Designing a nanobody against archease

The surface of archease covered by this nanobody comprised a helix bearing acidic and aromatic side chains, the strands flanking it, and nearby loops. All structures and binding effects described here were predicted by computation, and none was measured.

Target sequence: MKGFEFFDVTADAGFWAYGHDLEEVFENAALAMFEVMTDTSLVEAAEERRVEITSEDRVSLLYDWLDELLFIHDTEFILFSKFKVKIDEKDDGLHLTGTAMGEEIKEGHERRDEVKAVTFHMMEILDEDGLIKARVILDL

Starting nanobody: QLQLVESGGGLVQAGGSLRLSCTASGSAYNMGWFRQGPGKEREFVAYIRVANGYTYYADSVKGRFTISRDNAKNTLYLQMNSLKSEDTAVYYCAALYRGGTIRRVWGKGTRVTVSS

A model of the two together, with the target as the first chain:
Amino acid sequence: MKGFEFFDVTADAGFWAYGHDLEEVFENAALAMFEVMTDTSLVEAAEERRVEITSEDRVSLLYDWLDELLFIHDTEFILFSKFKVKIDEKDDGLHLTGTAMGEEIKEGHERRDEVKAVTFHMMEILDEDGLIKARVILDL
Amino acid sequence: QLQLVESGGGLVQAGGSLRLSCTASGSAYNMGWFRQGPGKEREFVAYIRVANGYTYYADSVKGRFTISRDNAKNTLYLQMNSLKSEDTAVYYCAALYRGGTIRRVWGKGTRVTVSS
């Protein structure tokens, strides 16, 4: 089973991302977002981009994580297919250290949809019996 | 470092209009407005993305509020029209700061009261 499931949203894209911990959910959410844009199986994990983020809570952190990956994609013309996330809880909030791996956009990549924004709309993280899931809606 | 200063809040009657301003003291990326009403959690209102200029709004304000940015003045605006009592809140400016560790910076807020 993939770590995410898409659901129907009028004119936009929506998914649930799953994981046994928050890091896995964040990794799977990132993969789902890039699956909206391309077939990630055709994207080589050749180049690395690292990010560090501090946010107040889990939902804000998820938003900031996805938004930063989209920002890098928009400004550096790179597609990502592999992600590693570590999240530490500290006195001043949640700290994320993340790595995304991929390559510059090229002719061999599938062009699906353009993601215009990650949104806060209906964004939610739930913990249900040892399975964590996050709902994300993207504006296309 | 980045600082955000809001202004333009006040008392206004339902159906009226108000324009909020937020001036940034440095480079700010994605900027937006949030609000916190009495007894409620802070909620998203409107955002503008630096990478593509895309704007998006909470459903509760679509068609009534307009977000815009004057890059020369480093100032974010929120034009609020057709105000309702449920728009009463402290409005916060927020911006993304990229100074090694990425974080959202918040202004101190400006109060908007909509009377019926």
């Amino acid at each position: 089973m993939k770590g995410f499931e898409f659901f129907d949203v009028t004119a936009d894209a929506g998914f649930w991302a799953y994981g046994h911990d928050l890091e896995e959910v964040f990794e799977n959410a990132a993969l789902a977002m890039f699956e909206v844009m391309t077939d990630t199986s055709l994207v080589e994990a050749a180049e690395e981009r690292r990010v560090e983020i501090t946010s107040e809570d889990r939902v804000s952190l998820l938003y900031d994580w996805l938004d930063e990956l989209l920002f890098i994609h928009d400004t550096e013309f790179i597609l990502f297919s592999k992600f590693k996330v570590k999240i530490d809880e500290k006195d001043d909030g949640l700290h994320l250290t993340g790595t995304a791996m991929g390559e510059e956009i090229k002719e061999g990549h599938e062009r699906r949809d353009e993601v215009k924004a990650v949104t806060f709309h209906m964004m939610e993280i739930l913990d249900e019996d040892g399975l964590i899931k996050a709902r994300v809606i993207l504006d296309l | 470092q980045l600082q955000l200063v809001e202004s333009g809040g006040g008392l206004v009657q339902a159906g009226g209009s108000l324009r909020l301003s937020c001036t940034a003291s440095g480079s700010a990326y994605n900027m937006g407005w949030f609000r916190q009403g009495p007894g409620k959690e802070r909620e998203f209102v409107a955002y503008i993305r630096v990478a593509n200029g895309y704007t998006y709004y909470a459903d509760s304000v679509k068609g009534r509020f307009t977000i815009s940015r004057d890059n020369a003045k480093n100032t974010l605006y929120l034009q609020m029209n057709s105000l309702k009592s449920e728009d009463t809140a402290v409005y916060y400016c927020a911006a993304l700061y990229r100074g090694g560790t990425i974080r959202r910076v918040w202004g101190k807020g400006t109060r908007v009261t909509v009377s019926s």

Mutations always refer to the binder, which is numbered sequentially rather than by an antibody scheme. Its three variable loops are called CDR1, CDR2 and CDR3.

The first variant changed asparagine 30 to isoleucine and arginine 98 to tyrosine, and predicted affinity was far lower than for the starting design. Asn30 in CDR1 had hydrogen-bonded to target Asp67, while Arg98 in CDR3 had formed a salt bridge with target Glu68 and rested against Phe71. The variant could not be placed reliably, so lost pairing with the acidic helix was only a plausible cause.

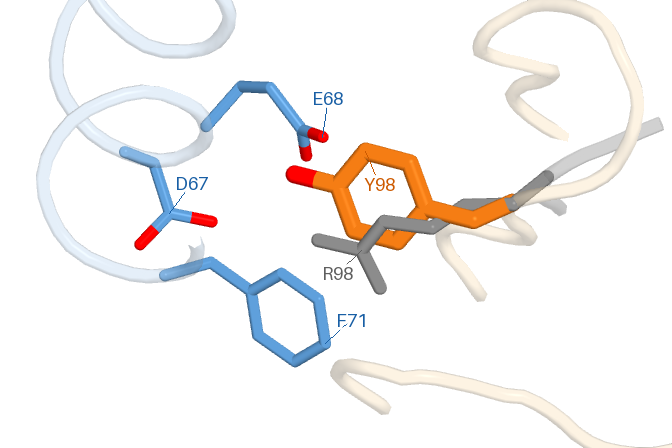
Arginine 98 to tyrosine, overlaid on the earlier pose near target Asp67, Glu68 and Phe71, with the old side chain gray, the new orange and target residues blue. Dashes in these pictures mark polar contacts in a single prediction; the text goes by what most predictions agree on, which may be fewer bonds.

With arginine 98 to isoleucine and arginine 104 to valine, the modelled interface deteriorated sharply. Salt bridges to target Glu68 and Asp64 vanished, and the binder adopted another pose, with the new side chains against target Glu114 and Phe77. The charges had probably helped orient CDR3.

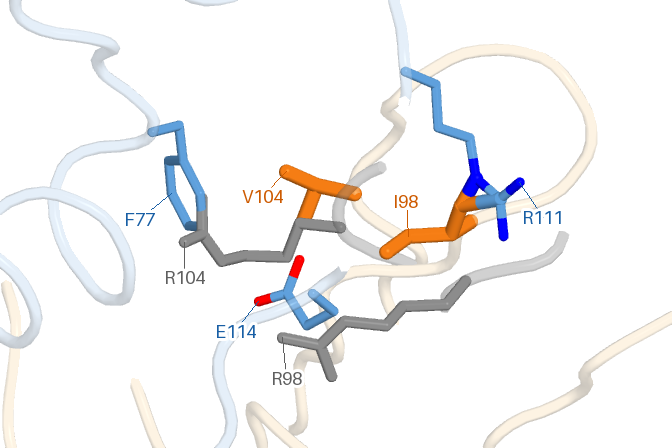
Arginine 98 to isoleucine and arginine 104 to valine near target Phe77 and Glu114, with the old binder overlaid on the new pose.

Changing asparagine 30 to lysine and arginine 49 to tryptophan gave much lower predicted affinity. Lys30 reached target Tyr63 and Asp67, but Trp49 in CDR2 found no stable partner, whereas arginine had bridged to target Asp67 and Asp74. Three nearby binder residues also lost contacts, suggesting that the bulky ring disturbed the loop.

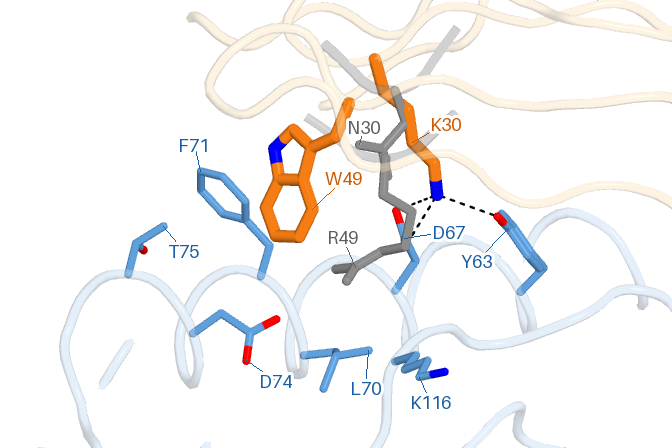
Asparagine 30 to lysine and arginine 49 to tryptophan, with target Tyr63, Asp67 and Asp74.

Arginine 49 to lysine with threonine 101 to proline lowered predicted affinity. Lys49 kept a hydrogen bond to the backbone of target Lys116 but neither salt bridge, despite its charge. Proline, lacking a hydroxyl, gave up the hydrogen bond to target Glu52, and contact with Ile53 also went. Either mutation could have been responsible.

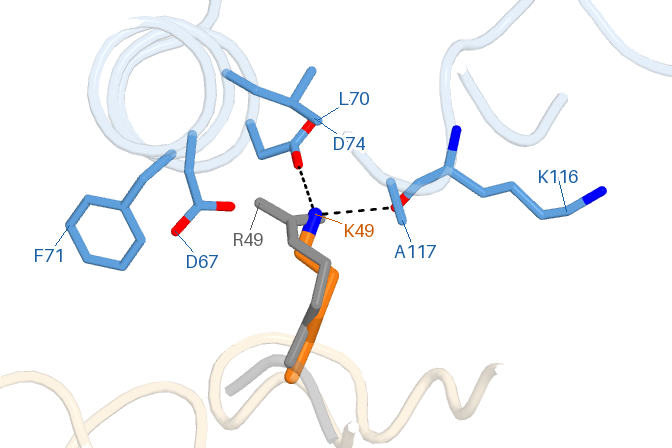
Arginine 49 to lysine, with target Asp67, Asp74 and Lys116.

After tyrosine 47 to glutamine and tyrosine 56 to asparagine, on either side of CDR2, the modelled interface deteriorated greatly. Gln47 replaced packing against target Tyr63 with a hydrogen bond. The short Asn56 still touched target Thr119 but lost Ala117 and the hydrogen bonds to Tyr63 and the Val118 backbone, presumably for lack of reach.

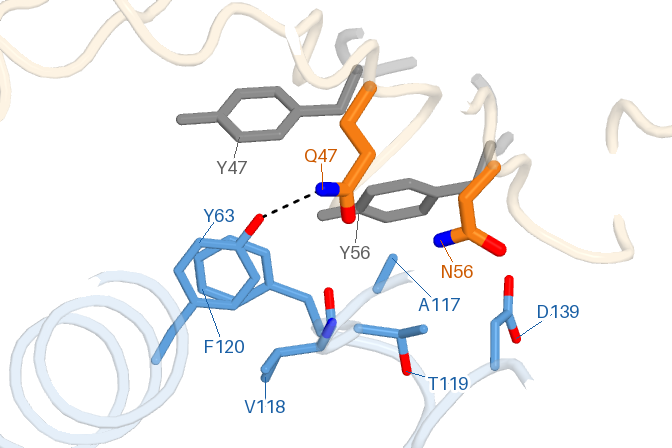
Tyrosine 47 to glutamine and tyrosine 56 to asparagine, with target Tyr63, Val118 and Thr119.

Leucine 96 to lysine and threonine 101 to valine, both in CDR3, improved the modelled interface, and this variant became the running best. Leucine had only grazed target Asp64 and Asp67; lysine lay against the first and formed a salt bridge with the second. Val101 lost the hydrogen bond to target Glu52 but kept its packing and added target His95. Binder Tyr29 also gained a hydrogen bond to target Glu68. Better charge matching may have helped, though neither mutation was tested alone.

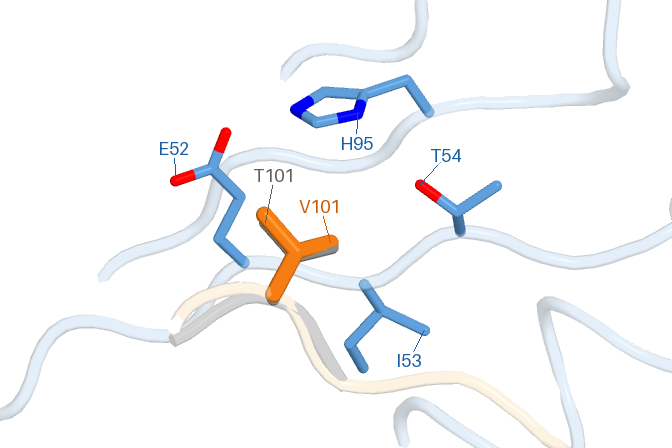
Threonine 101 to valine, with target Glu52, Ile53 and His95.

Tyrosine 29 to asparagine with tyrosine 56 to arginine left predicted affinity lower than for the running best. Asn29 lost the bond to target Glu68, and Arg56 traded tyrosine's hydrogen bonds for a salt bridge to target Asp139. Binder Phe34 and Phe44 also parted from target Phe120, so new charge pairing apparently could not cover the losses.

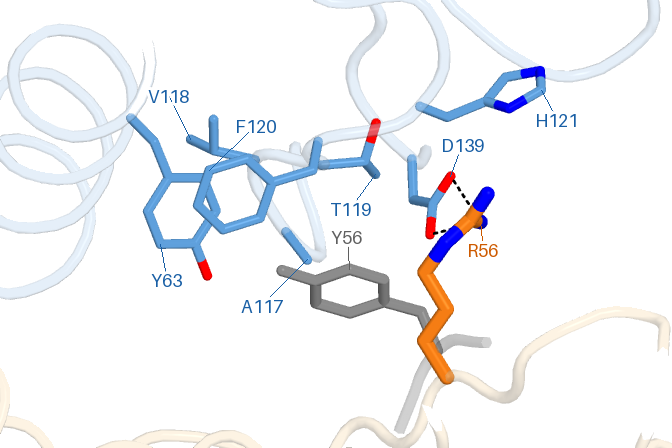
Tyrosine 56 to arginine, with target Tyr63, Phe120 and Asp139.

The next variant combined glycine 100 to lysine with isoleucine 102 to tryptophan, and predicted affinity was far lower. Lys100 hardly met the target, while Trp102 preserved the backbone hydrogen bonds to target Glu52 and Thr54. Binder Val50 and Val101 lost some packing, but the contacts did not explain so large a drop.

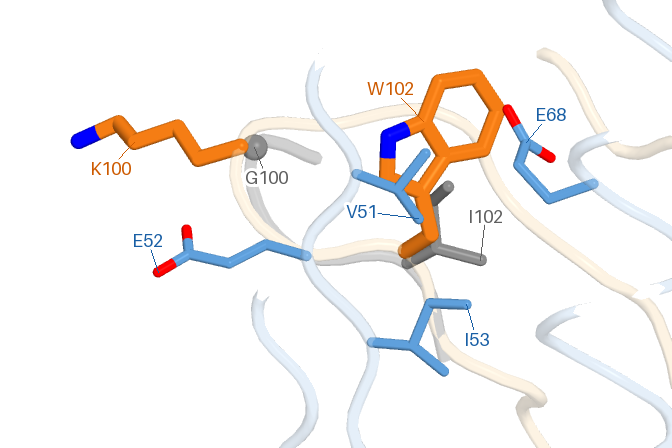
Glycine 100 to lysine and isoleucine 102 to tryptophan, with target Glu52, Ile53 and Glu68.

With asparagine 30 to arginine alone, the modelled interface deteriorated. The hydrogen bond to target Asp67 became a salt bridge, but binder Arg49, Val50 and Asn52 each lost a contact. Arg49 already engaged that aspartate, so the two arginines may have crowded each other.

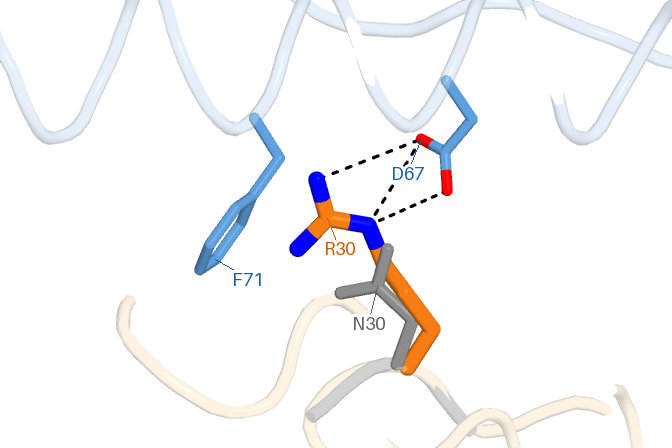
Asparagine 30 to arginine, with target Asp67 and Phe71.

Tyrosine 47 to glycine gave higher predicted affinity and was carried forward. This framework tyrosine had leaned on target Tyr63, whereas glycine made no lasting contact. The contacts did not account for the gain, although removing the ring may have given its neighbours room to settle.

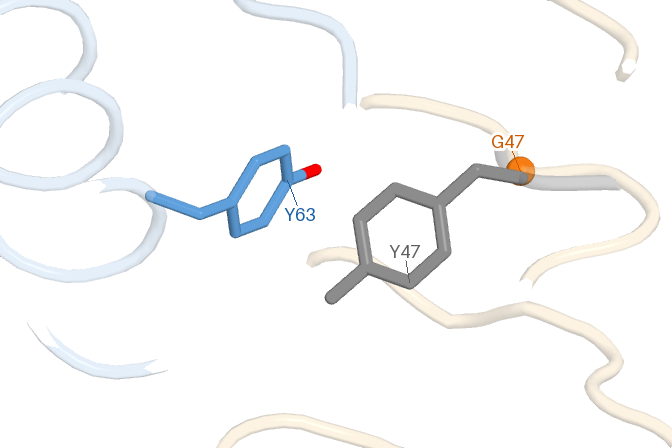
Tyrosine 47 to glycine, with target Tyr63.

When asparagine 30 to arginine was paired with arginine 49 to isoleucine, the modelled interface improved, and both joined the running best. Arg30 lay against target Asp67 and formed a salt bridge with it. Ile49 gave up both of arginine's bridges and merely brushed target Lys116 and Ala117. This fitted the idea that Asp67 accommodated one arginine better than two, although Gly47 was now present as well.

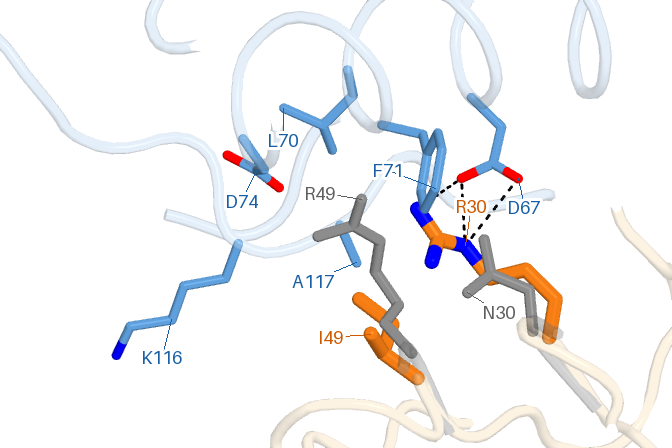
Asparagine 30 to arginine and arginine 49 to isoleucine, with target Asp67, Asp74 and Lys116.

Tyrosine 54 to histidine with arginine 103 to serine made predicted affinity much lower. His54 kept a hydrogen bond to target Asp139 and contact with Ala117, but no longer packed against Lys116 or Asp139. Binder position 103 stayed peripheral. The smaller ring, the lost positive charge or both could have mattered.

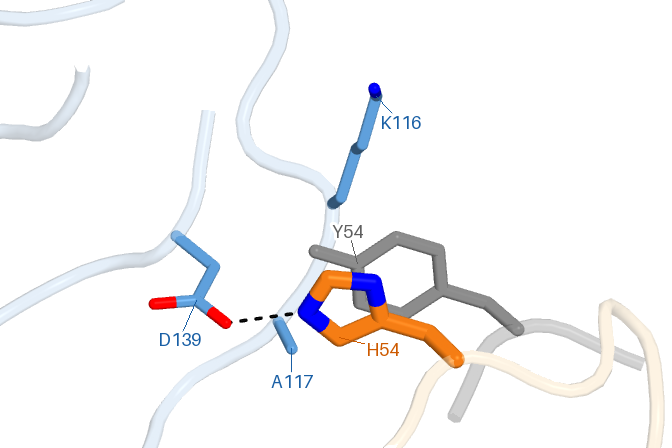
Tyrosine 54 to histidine, with target Lys116, Ala117 and Asp139.

Following arginine 103 to tyrosine and arginine 104 to lysine, the modelled interface deteriorated. Lys104 retained salt bridges to target Glu56 and Asp64 and added a hydrogen bond to Ser55, while binder Tyr103 scarcely reached the target. Binder Arg30 lost its packing against target Asp67, but otherwise the contacts offered little explanation.

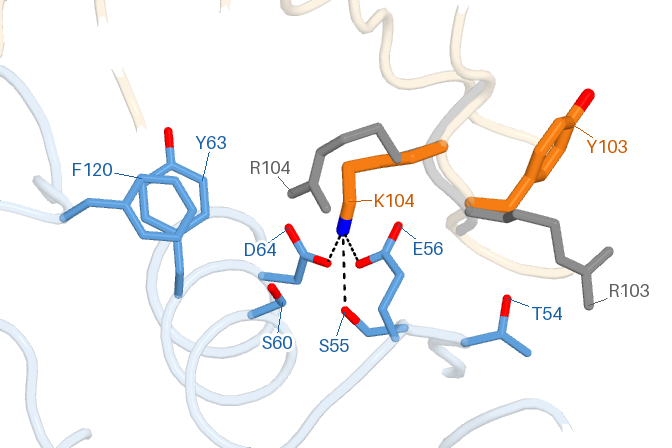
Arginine 103 to tyrosine and arginine 104 to lysine, with target Ser55, Glu56 and Asp64.

Arginine 103 to lysine left predicted affinity essentially unchanged and was not kept. Both side chains only skimmed target Thr54, consistent with an edge position that accepted either positive residue.

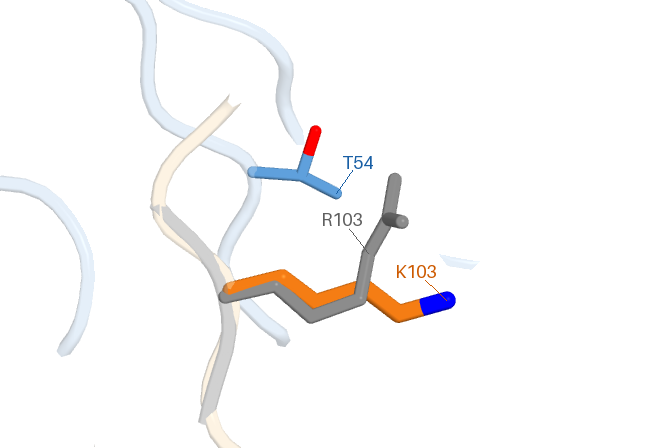
Arginine 103 to lysine, with target Thr54.

Mutating arginine 30 to tyrosine and arginine 98 to leucine gave far lower predicted affinity. The arginines had paired with target Asp67 and Glu68, and no dependable binding arrangement emerged without them. This again suggested that charge pairing along the helix anchored the binder.

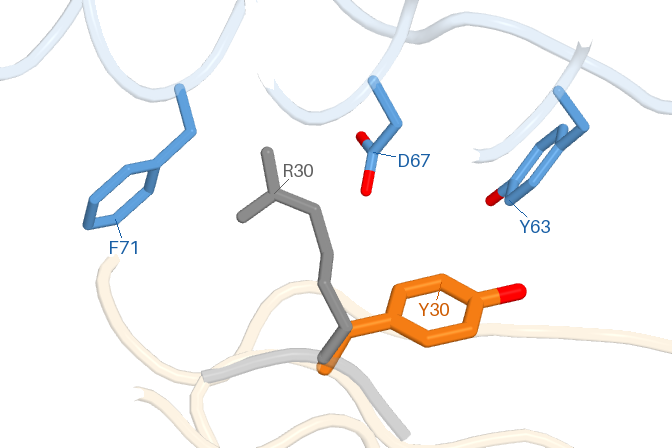
Arginine 30 to tyrosine, overlaid on the earlier pose near target Tyr63, Asp67 and Phe71.

The best design overall carried Arg30, Gly47, Ile49, Lys96 and Val101. Its interface was modelled with confidence, and its predicted affinity was far higher than at the start.

Its sequence: QLQLVESGGGLVQAGGSLRLSCTASGSAYRMGWFRQGPGKEREFVAGIIVANGYTYYADSVKGRFTISRDNAKNTLYLQMNSLKSEDTAVYYCAAKYRGGVIRRVWGKGTRVTVSS

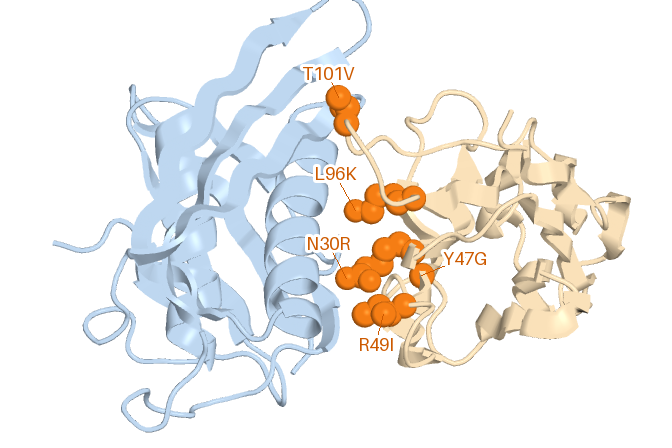
The final complex, with the target pale blue, the binder pale orange and side chains that differ from the start as orange spheres.

Above all, the predictions favored positive side chains facing the target's acidic helix and neighbouring loop: binder Arg30 at Asp67, Lys96 at Asp64 and Asp67, Arg98 at Glu68, and Arg104 at Glu56 and Asp64. Aromatic residues surrounded these charges, with binder Tyr29 on target Phe71, binder Phe34 and Phe44 on target Phe120, and binder Tyr54 and Tyr56 over the strand bearing target Ala117. The compact hydrophobic side chains of binder Val101 and Ile102 covered target Ile53, with the Ile102 backbone bonded to that strand.

The predictions also favored glycine at binder position 47, and isoleucine at 49 when arginine occupied 30. They argued against arginines at both 30 and 49 and, on the evidence of paired mutations only, against removing the charge at 98, placing tryptophan at 49 or 102, or replacing the tyrosines at 54 and 56.